Q: What chemical problem does this site pose for a binder?

A: The target, a cystatin domain-containing protein from Bacteroidota, presents a largely hydrophobic surface, with glycine-containing loops beside strands that carry tryptophan, histidine and arginine. A binder, here a nanobody, has to cover the nonpolar side chains while satisfying the polar groups it buries. All structures are predictions, and every gain, loss or tie in binding is computed rather than measured.

Q: These are the starting sequences, each numbered sequentially rather than by an antibody scheme.

Target: METQELVVGGWTKYHTLTPEDQKVFNEAMQGLVGVNYKPQEVSTQLVNGTNYRFKCLASLPGGSQVVWEAIVEIYAPINGNPHIVSIHRI

Nanobody: QVQLQESGGGLVQPGGSLRLSCAASGRIPGILGASWFRQAPGKEREFVAVALWSDDQAFYADSVQGRFTVSRDDAKNTVYLQMNSLKPEDTAVYYCAINLLSRSGKLVAYWGQGTQVTVSA

A model of the two together, with the target as the first chain:
Amino acid sequence: METQELVVGGWTKYHTLTPEDQKVFNEAMQGLVGVNYKPQEVSTQLVNGTNYRFKCLASLPGGSQVVWEAIVEIYAPINGNPHIVSIHRI
Amino acid sequence: QVQLQESGGGLVQPGGSLRLSCAASGRIPGILGASWFRQAPGKEREFVAVALWSDDQAFYADSVQGRFTVSRDDAKNTVYLQMNSLKPEDTAVYYCAINLLSRSGKLVAYWGQGTQVTVSA
């Protein structure tokens, strides 16, 4: 379901990733070792830049059946590169 | 620049124990997580364990679950892998990797050069 409105300072409802959302995730997560995070949905907040909350399925390399959910928080400034703020299990 | 040095490997008999250390030298502003991998001759590098700083949780590959434990000593900038009930199949070079944010906010991974663990009768 696509949201039609952004509330300035508010968070959008969770929605599927746009190509730009995927690009932000990929840039911020580049170089992470160990856990594989696959974003399923994202919520954004317009600030001076953009705050992202990616709802991810997390898994281990090597075919383990262990899977959990995590929120990956990323901040993308207007000038500069997106970076991880936090990763936490839900 | 951060450099990692693994230590604690060696030759041990089946059923024995070893404790690997991964010590970081240099300035470390904030570790996001640490992982252990291993590579046996002729095989691809495989995941062993990961410790996550924000959740204070650790996860393990199925093949080592219940036998290996990751721990850390933040004052010494060191991550440990306690390996118990070792089997010949655990023979490999063990590598640690640490993720941290640079001052610019970029995620960076540092890898150690590896330490050999040999489990044989």

Swaps are made in the parent, the best nanobody so far. What does S35Y+D55N, in CDR1 and CDR2, do?

A: Predicted binding is much weaker, and the parent stays. S35 only grazes target V33 and G34, while D55 rests against target H88 and hydrogen-bonds to the R89 backbone. The variant has no reliable pose. Tyrosine may crowd the loop, but the swaps cannot be separated.

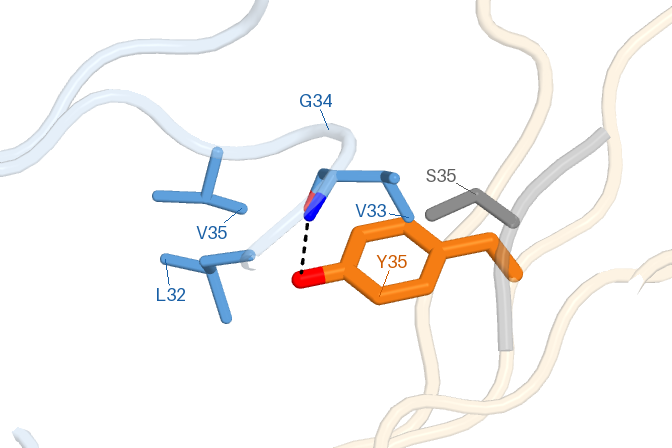
S35Y beside target L32, V33, G34 and V35, with the old side chain gray, the new one orange and target residues blue. In every panel, a dashed line is a polar contact in that particular model; the discussion ignores those that don't recur across predictions.

Q: What about L52R+D55L, both in CDR2?

A: The pair underperforms badly in silico and is dropped, with no dependable complex to inspect. Arginine brings charge where L52 brushes target V35 and Y37, and a leucine side chain cannot make D55's hydrogen bond. Either could be costly.

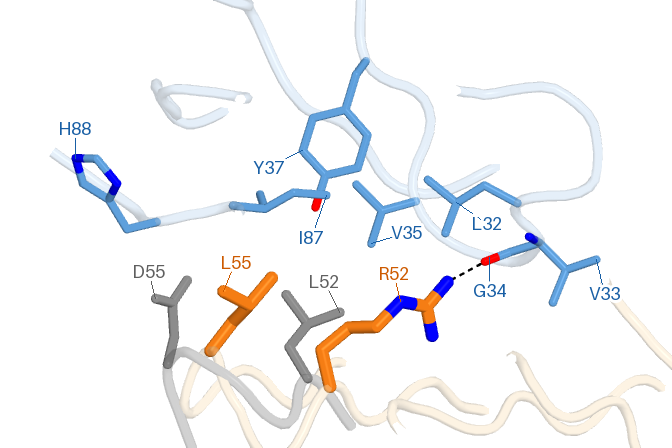
L52R and D55L with target L32 to V35, Y37, I87 and H88.

Q: How does S54A, in CDR2, fare?

A: It is predicted to be beneficial and becomes the parent. Serine hydrogen-bonds to the backbone of target I87, whereas alanine barely reaches that residue. The contacts do not explain the gain, though the bond may not repay the cost of stripping water from a hydroxyl.

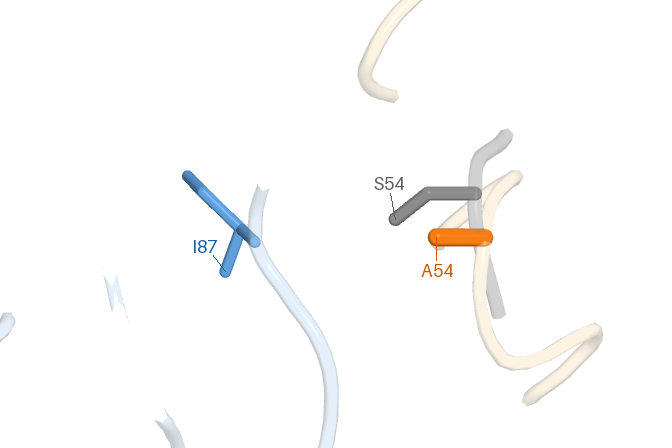
S54A next to target I87.

Q: And Q57S+S104G, in CDR2 and CDR3?

A: Predicted binding is about the same, so the parent stays. Q57 packs against and hydrogen-bonds to target R89, which serine only skims, and D55 loses its contacts with target H88 and R89. Meanwhile G104 makes a backbone hydrogen bond to target H83, where S104 has no lasting contact. The gain and losses may offset each other.

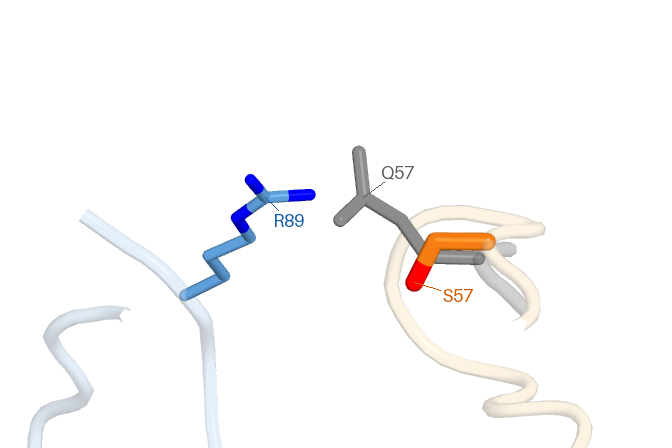
Q57S next to target R89.

Q: What comes of A54E+N99L, in CDR2 and CDR3?

A: The variant is far less likely to bind, by the model, and is discarded without a trustworthy pose. N99 lies against target L32 and V33 and hydrogen-bonds to the G31 and V33 backbone, which leucine's side chain cannot do. That is a plausible cause, but so is placing glutamate near target I87.

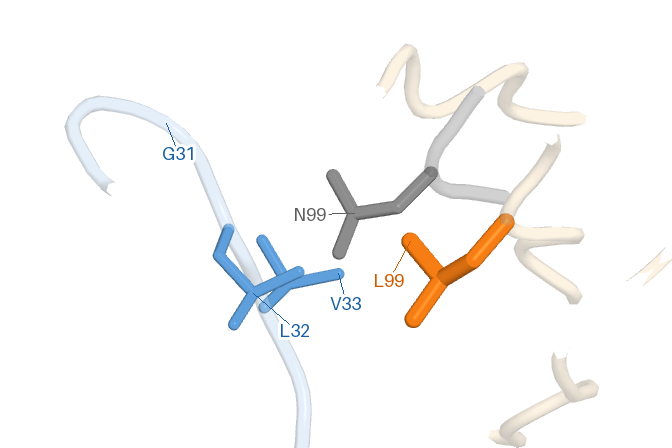
N99L with target G31, L32 and V33.

Q: How does A54G+D55N, in CDR2, compare?

A: It is predicted to be strongly deleterious and is not kept. No convincing pose emerges. Glycine removes the methyl near target I87 and may loosen the binder's loop, while asparagine removes the negative charge beside target H88 and R89.

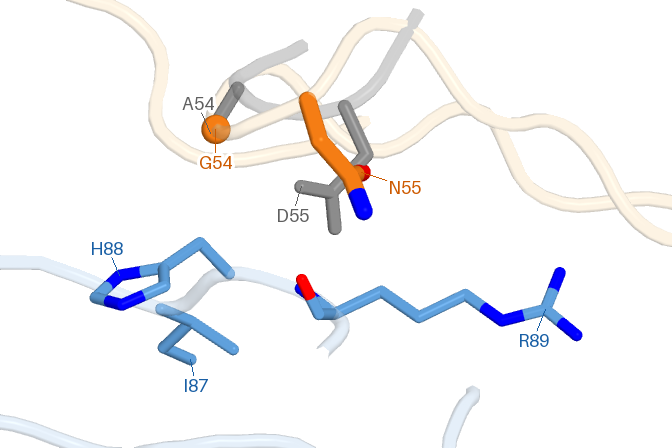
A54G and D55N with target I87, H88 and R89.

Q: What does K106R do in CDR3?

A: It is predicted to be neutral, and the parent stays. Neither side chain keeps contact with the target, and the positive charge is preserved.

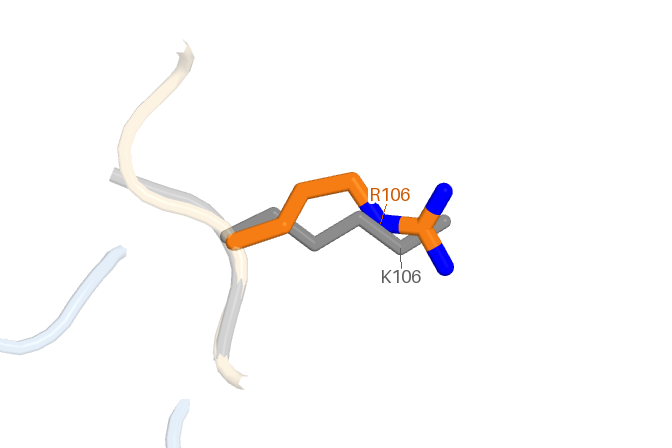
K106R, with no target residue close enough to draw.

Q: And S35F+F59G, in CDR1 and CDR2?

A: The modelled interaction gets much weaker, with no settled pose, so neither is kept. Glycine removes the ring that covers target L60, V66 and W68, and phenylalanine adds bulk where serine grazes target V33 and G34. A hole, crowding or both could be responsible.

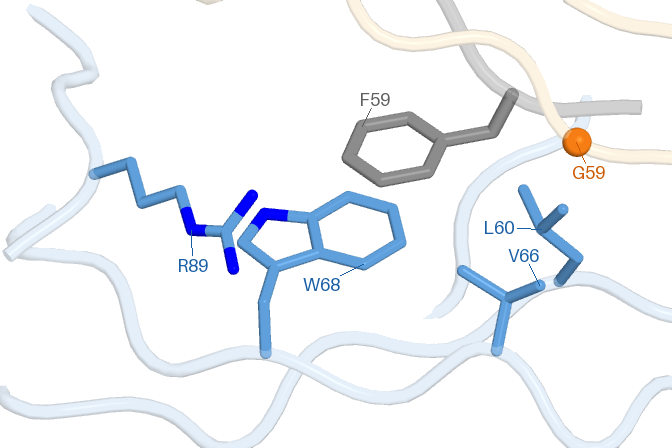
F59G with target L60, V66, W68 and R89.

Q: What happens with R103S, in CDR3?

A: Predicted binding is essentially unchanged, as is the parent. Neither residue touches the target consistently, and the charge here seems dispensable.

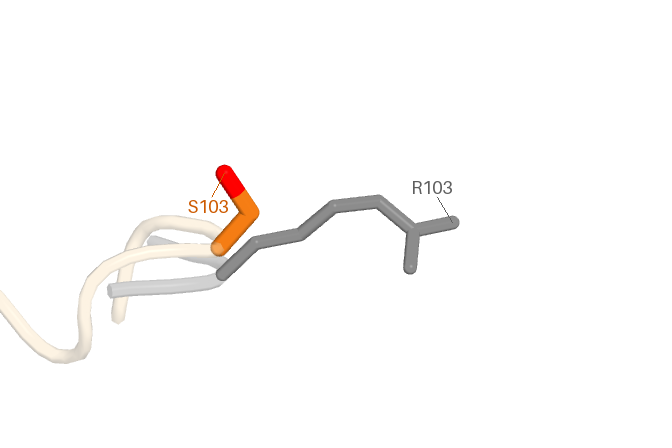
R103S, with no target residue near enough to show.

Q: What about F59V, in CDR2?

A: It underperforms severely in silico and is set aside. This swap alone leaves no reliable pose. Valine is still hydrophobic, so the patch of target L60, V66 and W68 probably needs the reach and flat face of a ring.

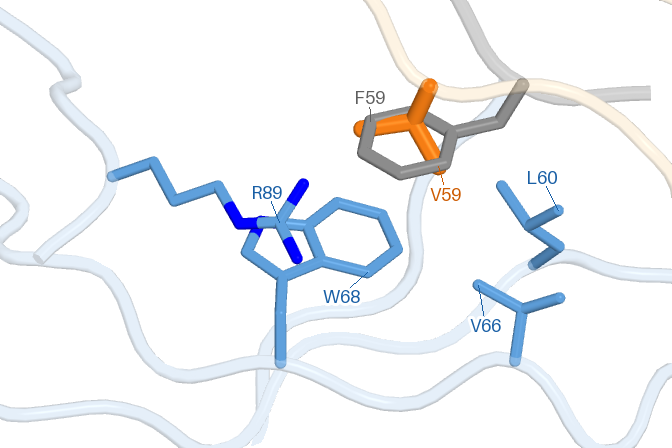
F59V with target L60, V66, W68 and R89.

Q: How does S35Y+D55L, in CDR1 and CDR2, fare?

A: Predicted binding is far weaker, and the parent stands. The model finds no firm placement. Tyrosine may not fit beside target V33 and G34, and leucine gives up the hydrogen bond to the target R89 backbone. Both swaps have appeared only in pairs, so the blame stays uncertain.

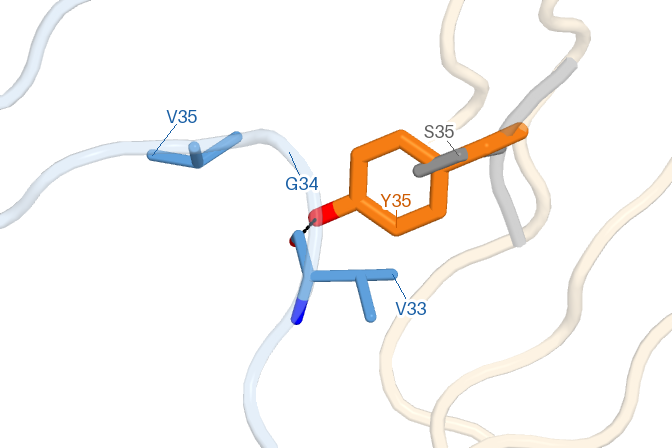
S35Y with target V33, G34 and V35.

Q: And G33N+S102D, in CDR1 and CDR3?

A: The pair outperforms the parent in silico and replaces it. N33 hydrogen-bonds to the backbone of target V33, where glycine has no stable contact. Position 102 stays off the target before and after. Binder V50 and L52 gain packing on target G34 and W68 respectively, while binder F37 and N99 lose theirs on target V33. The new bond is a plausible explanation, but neither swap is tested alone.

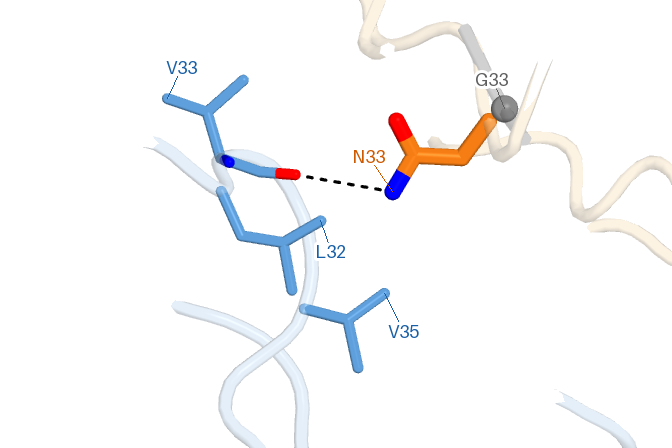
G33N with target L32, V33 and V35.

Q: What does F59T+L101I, in CDR2 and CDR3, give?

A: It is predicted to be highly deleterious and goes no further. Threonine still meets target L60 and W68 and adds a hydrogen bond to R89, but loses V66. Isoleucine packs against target I84 as leucine does. Binder F37 and N99 regain target V33, but N33 loses its hydrogen bond, and F47 and V50 leave target G34. Given F59V, the missing ring is the likelier cause.

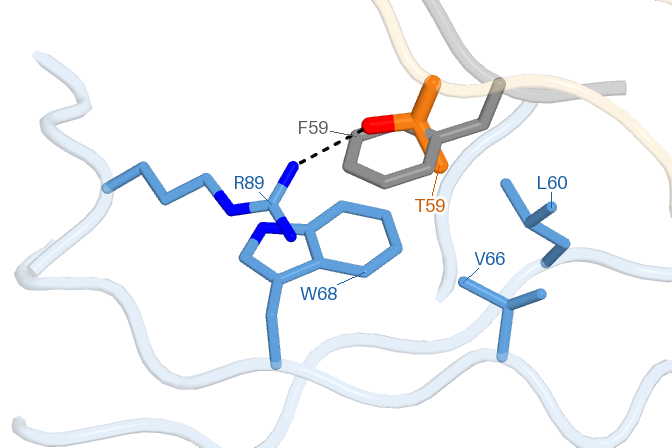
F59T with target L60, V66, W68 and R89.

Q: How about N99F+A109L, both in CDR3?

A: By the model, this variant is much less likely to bind, and it is dropped with no credible pose. Phenylalanine cannot replace N99's hydrogen bonds to the target G31 and V33 backbone, and leucine adds bulk where alanine brushes target G31. Lost bonds and crowding are both possible.

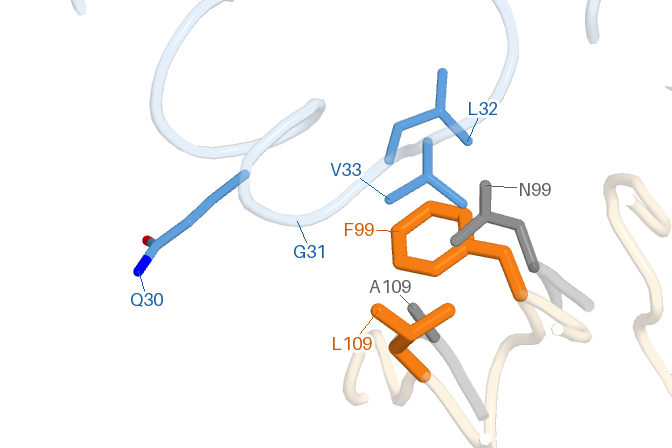
N99F and A109L with target Q30, G31, L32 and V33.

Q: What comes of K106R+A109V, in CDR3?

A: The modelled interaction gets stronger, and both swaps enter the parent. R106 grazes target H83, which lysine does not, and valine extends alanine's light contact from target G31 to L32 and V33. Binder F37 and N99 regain packing on target V33, though N99 loses its bond to G31. K106R alone is neutral in an earlier parent, which suggests, without proving, that valine helps by filling space beside the loop.

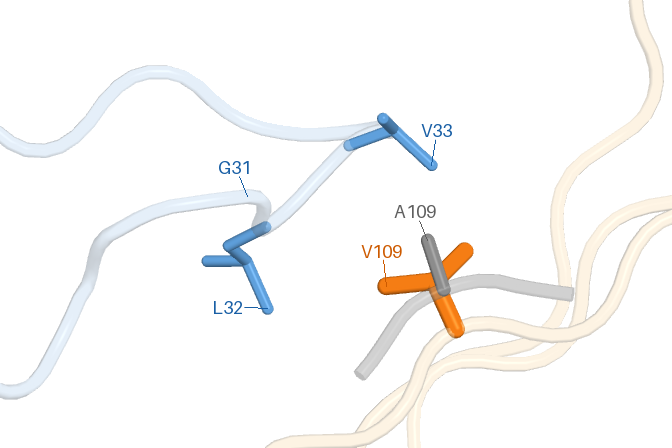
A109V with target G31, L32 and V33.

Q: And L101Y, in CDR3?

A: Predicted binding is weaker, so leucine stays. Both residues pack against target I84. With tyrosine, N99 recovers its bond to target G31 and V109 packs on target V33, but binder N99 and W111 lose their packing there. The larger ring may shift CDR3 into a poorer fit.

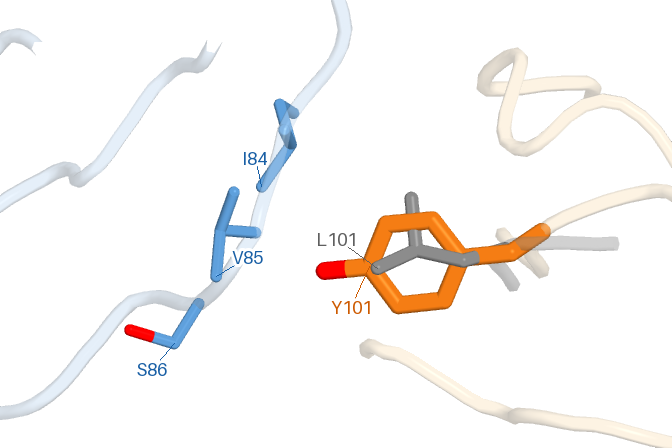
L101Y with target I84, V85 and S86.

Q: What does L52V+D55N do in CDR2?

A: It underperforms in silico and is not adopted. Valine keeps leucine's contact with target W68. N55 lies against target W68 and R89, but lacks aspartate's H88 contact and backbone hydrogen bond. Binder F59 trades target V66 for V67, Q57 stops packing on target R89, and N99 exchanges packing on target V33 for a bond to G31. A pose survives, so D55N need not abolish the modelled complex, and its share of the loss is unclear.

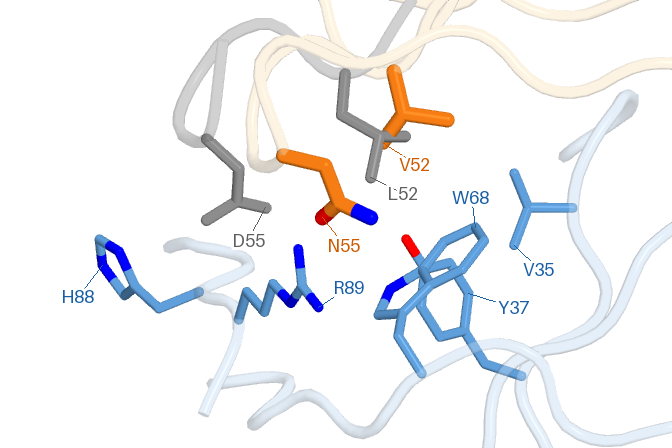
L52V and D55N with target V35, Y37, W68, H88 and R89.

Q: How does A97Y, at the base of CDR3, fare?

A: It is predicted to be deleterious, and the parent stays. Alanine only skims target V33. Tyrosine packs against it, as V109 now does, but framework W111 loses that contact. The new ring seems to displace a useful partner.

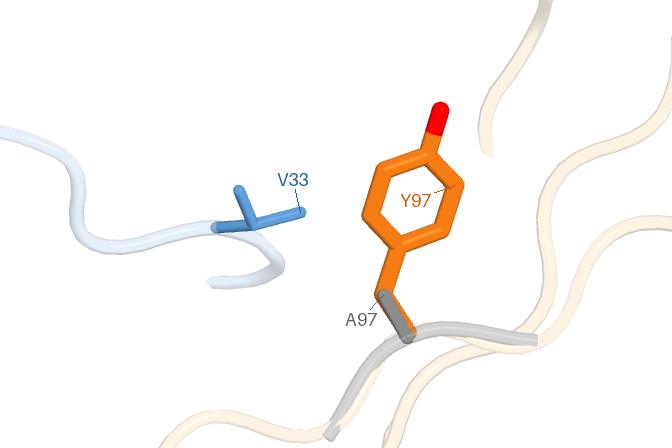
A97Y next to target V33.

Q: Which design is best overall?

A: The one carrying G33N+S54A+S102D+K106R+A109V. Its predicted binding is far stronger than the starting design's, and its interface is modelled with confidence.

Final nanobody: QVQLQESGGGLVQPGGSLRLSCAASGRIPGILNASWFRQAPGKEREFVAVALWADDQAFYADSVQGRFTVSRDDAKNTVYLQMNSLKPEDTAVYYCAINLLDRSGRLVVYWGQGTQVTVSA

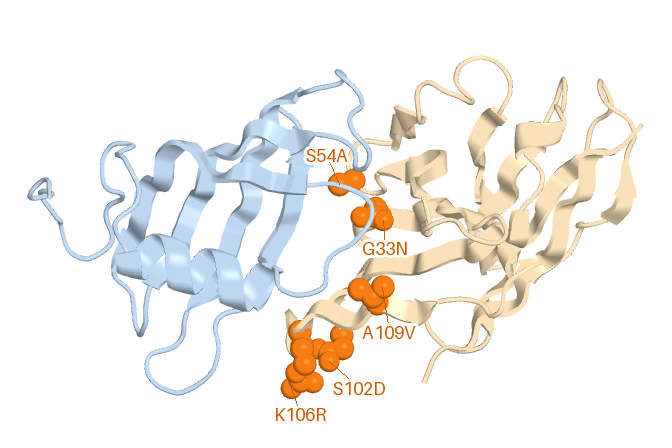
The final complex, with the target pale blue, the binder pale orange and side chains that differ from the start as orange spheres.

Q: What does this target want from a binder?

A: The predictions favor hydrophobic cover with well-placed hydrogen bonds to the target's backbone. The clearest preference is for aromatic F59 over target L60, V66 and W68, supported by binder F47, V50 and L52. Around target V33, the favored design has asparagines at 33 and 99 bonding to the backbone, framework F37 and W111 packing on the side chain, and valine at 109 nearby. Binder L101 and L107 cover target I84. Near target I87 to R89, alanine is preferred to serine at 54, and D55 and Q57 supply polar contacts, although a round that loses those contacts comes out neutral.

The predictions argue against shrinking F59 or placing tyrosine at 97 or 101. On the less certain evidence of paired swaps, they also disfavor aromatics at 35, hydrophobic replacements for N99, and asparagine or leucine in place of D55.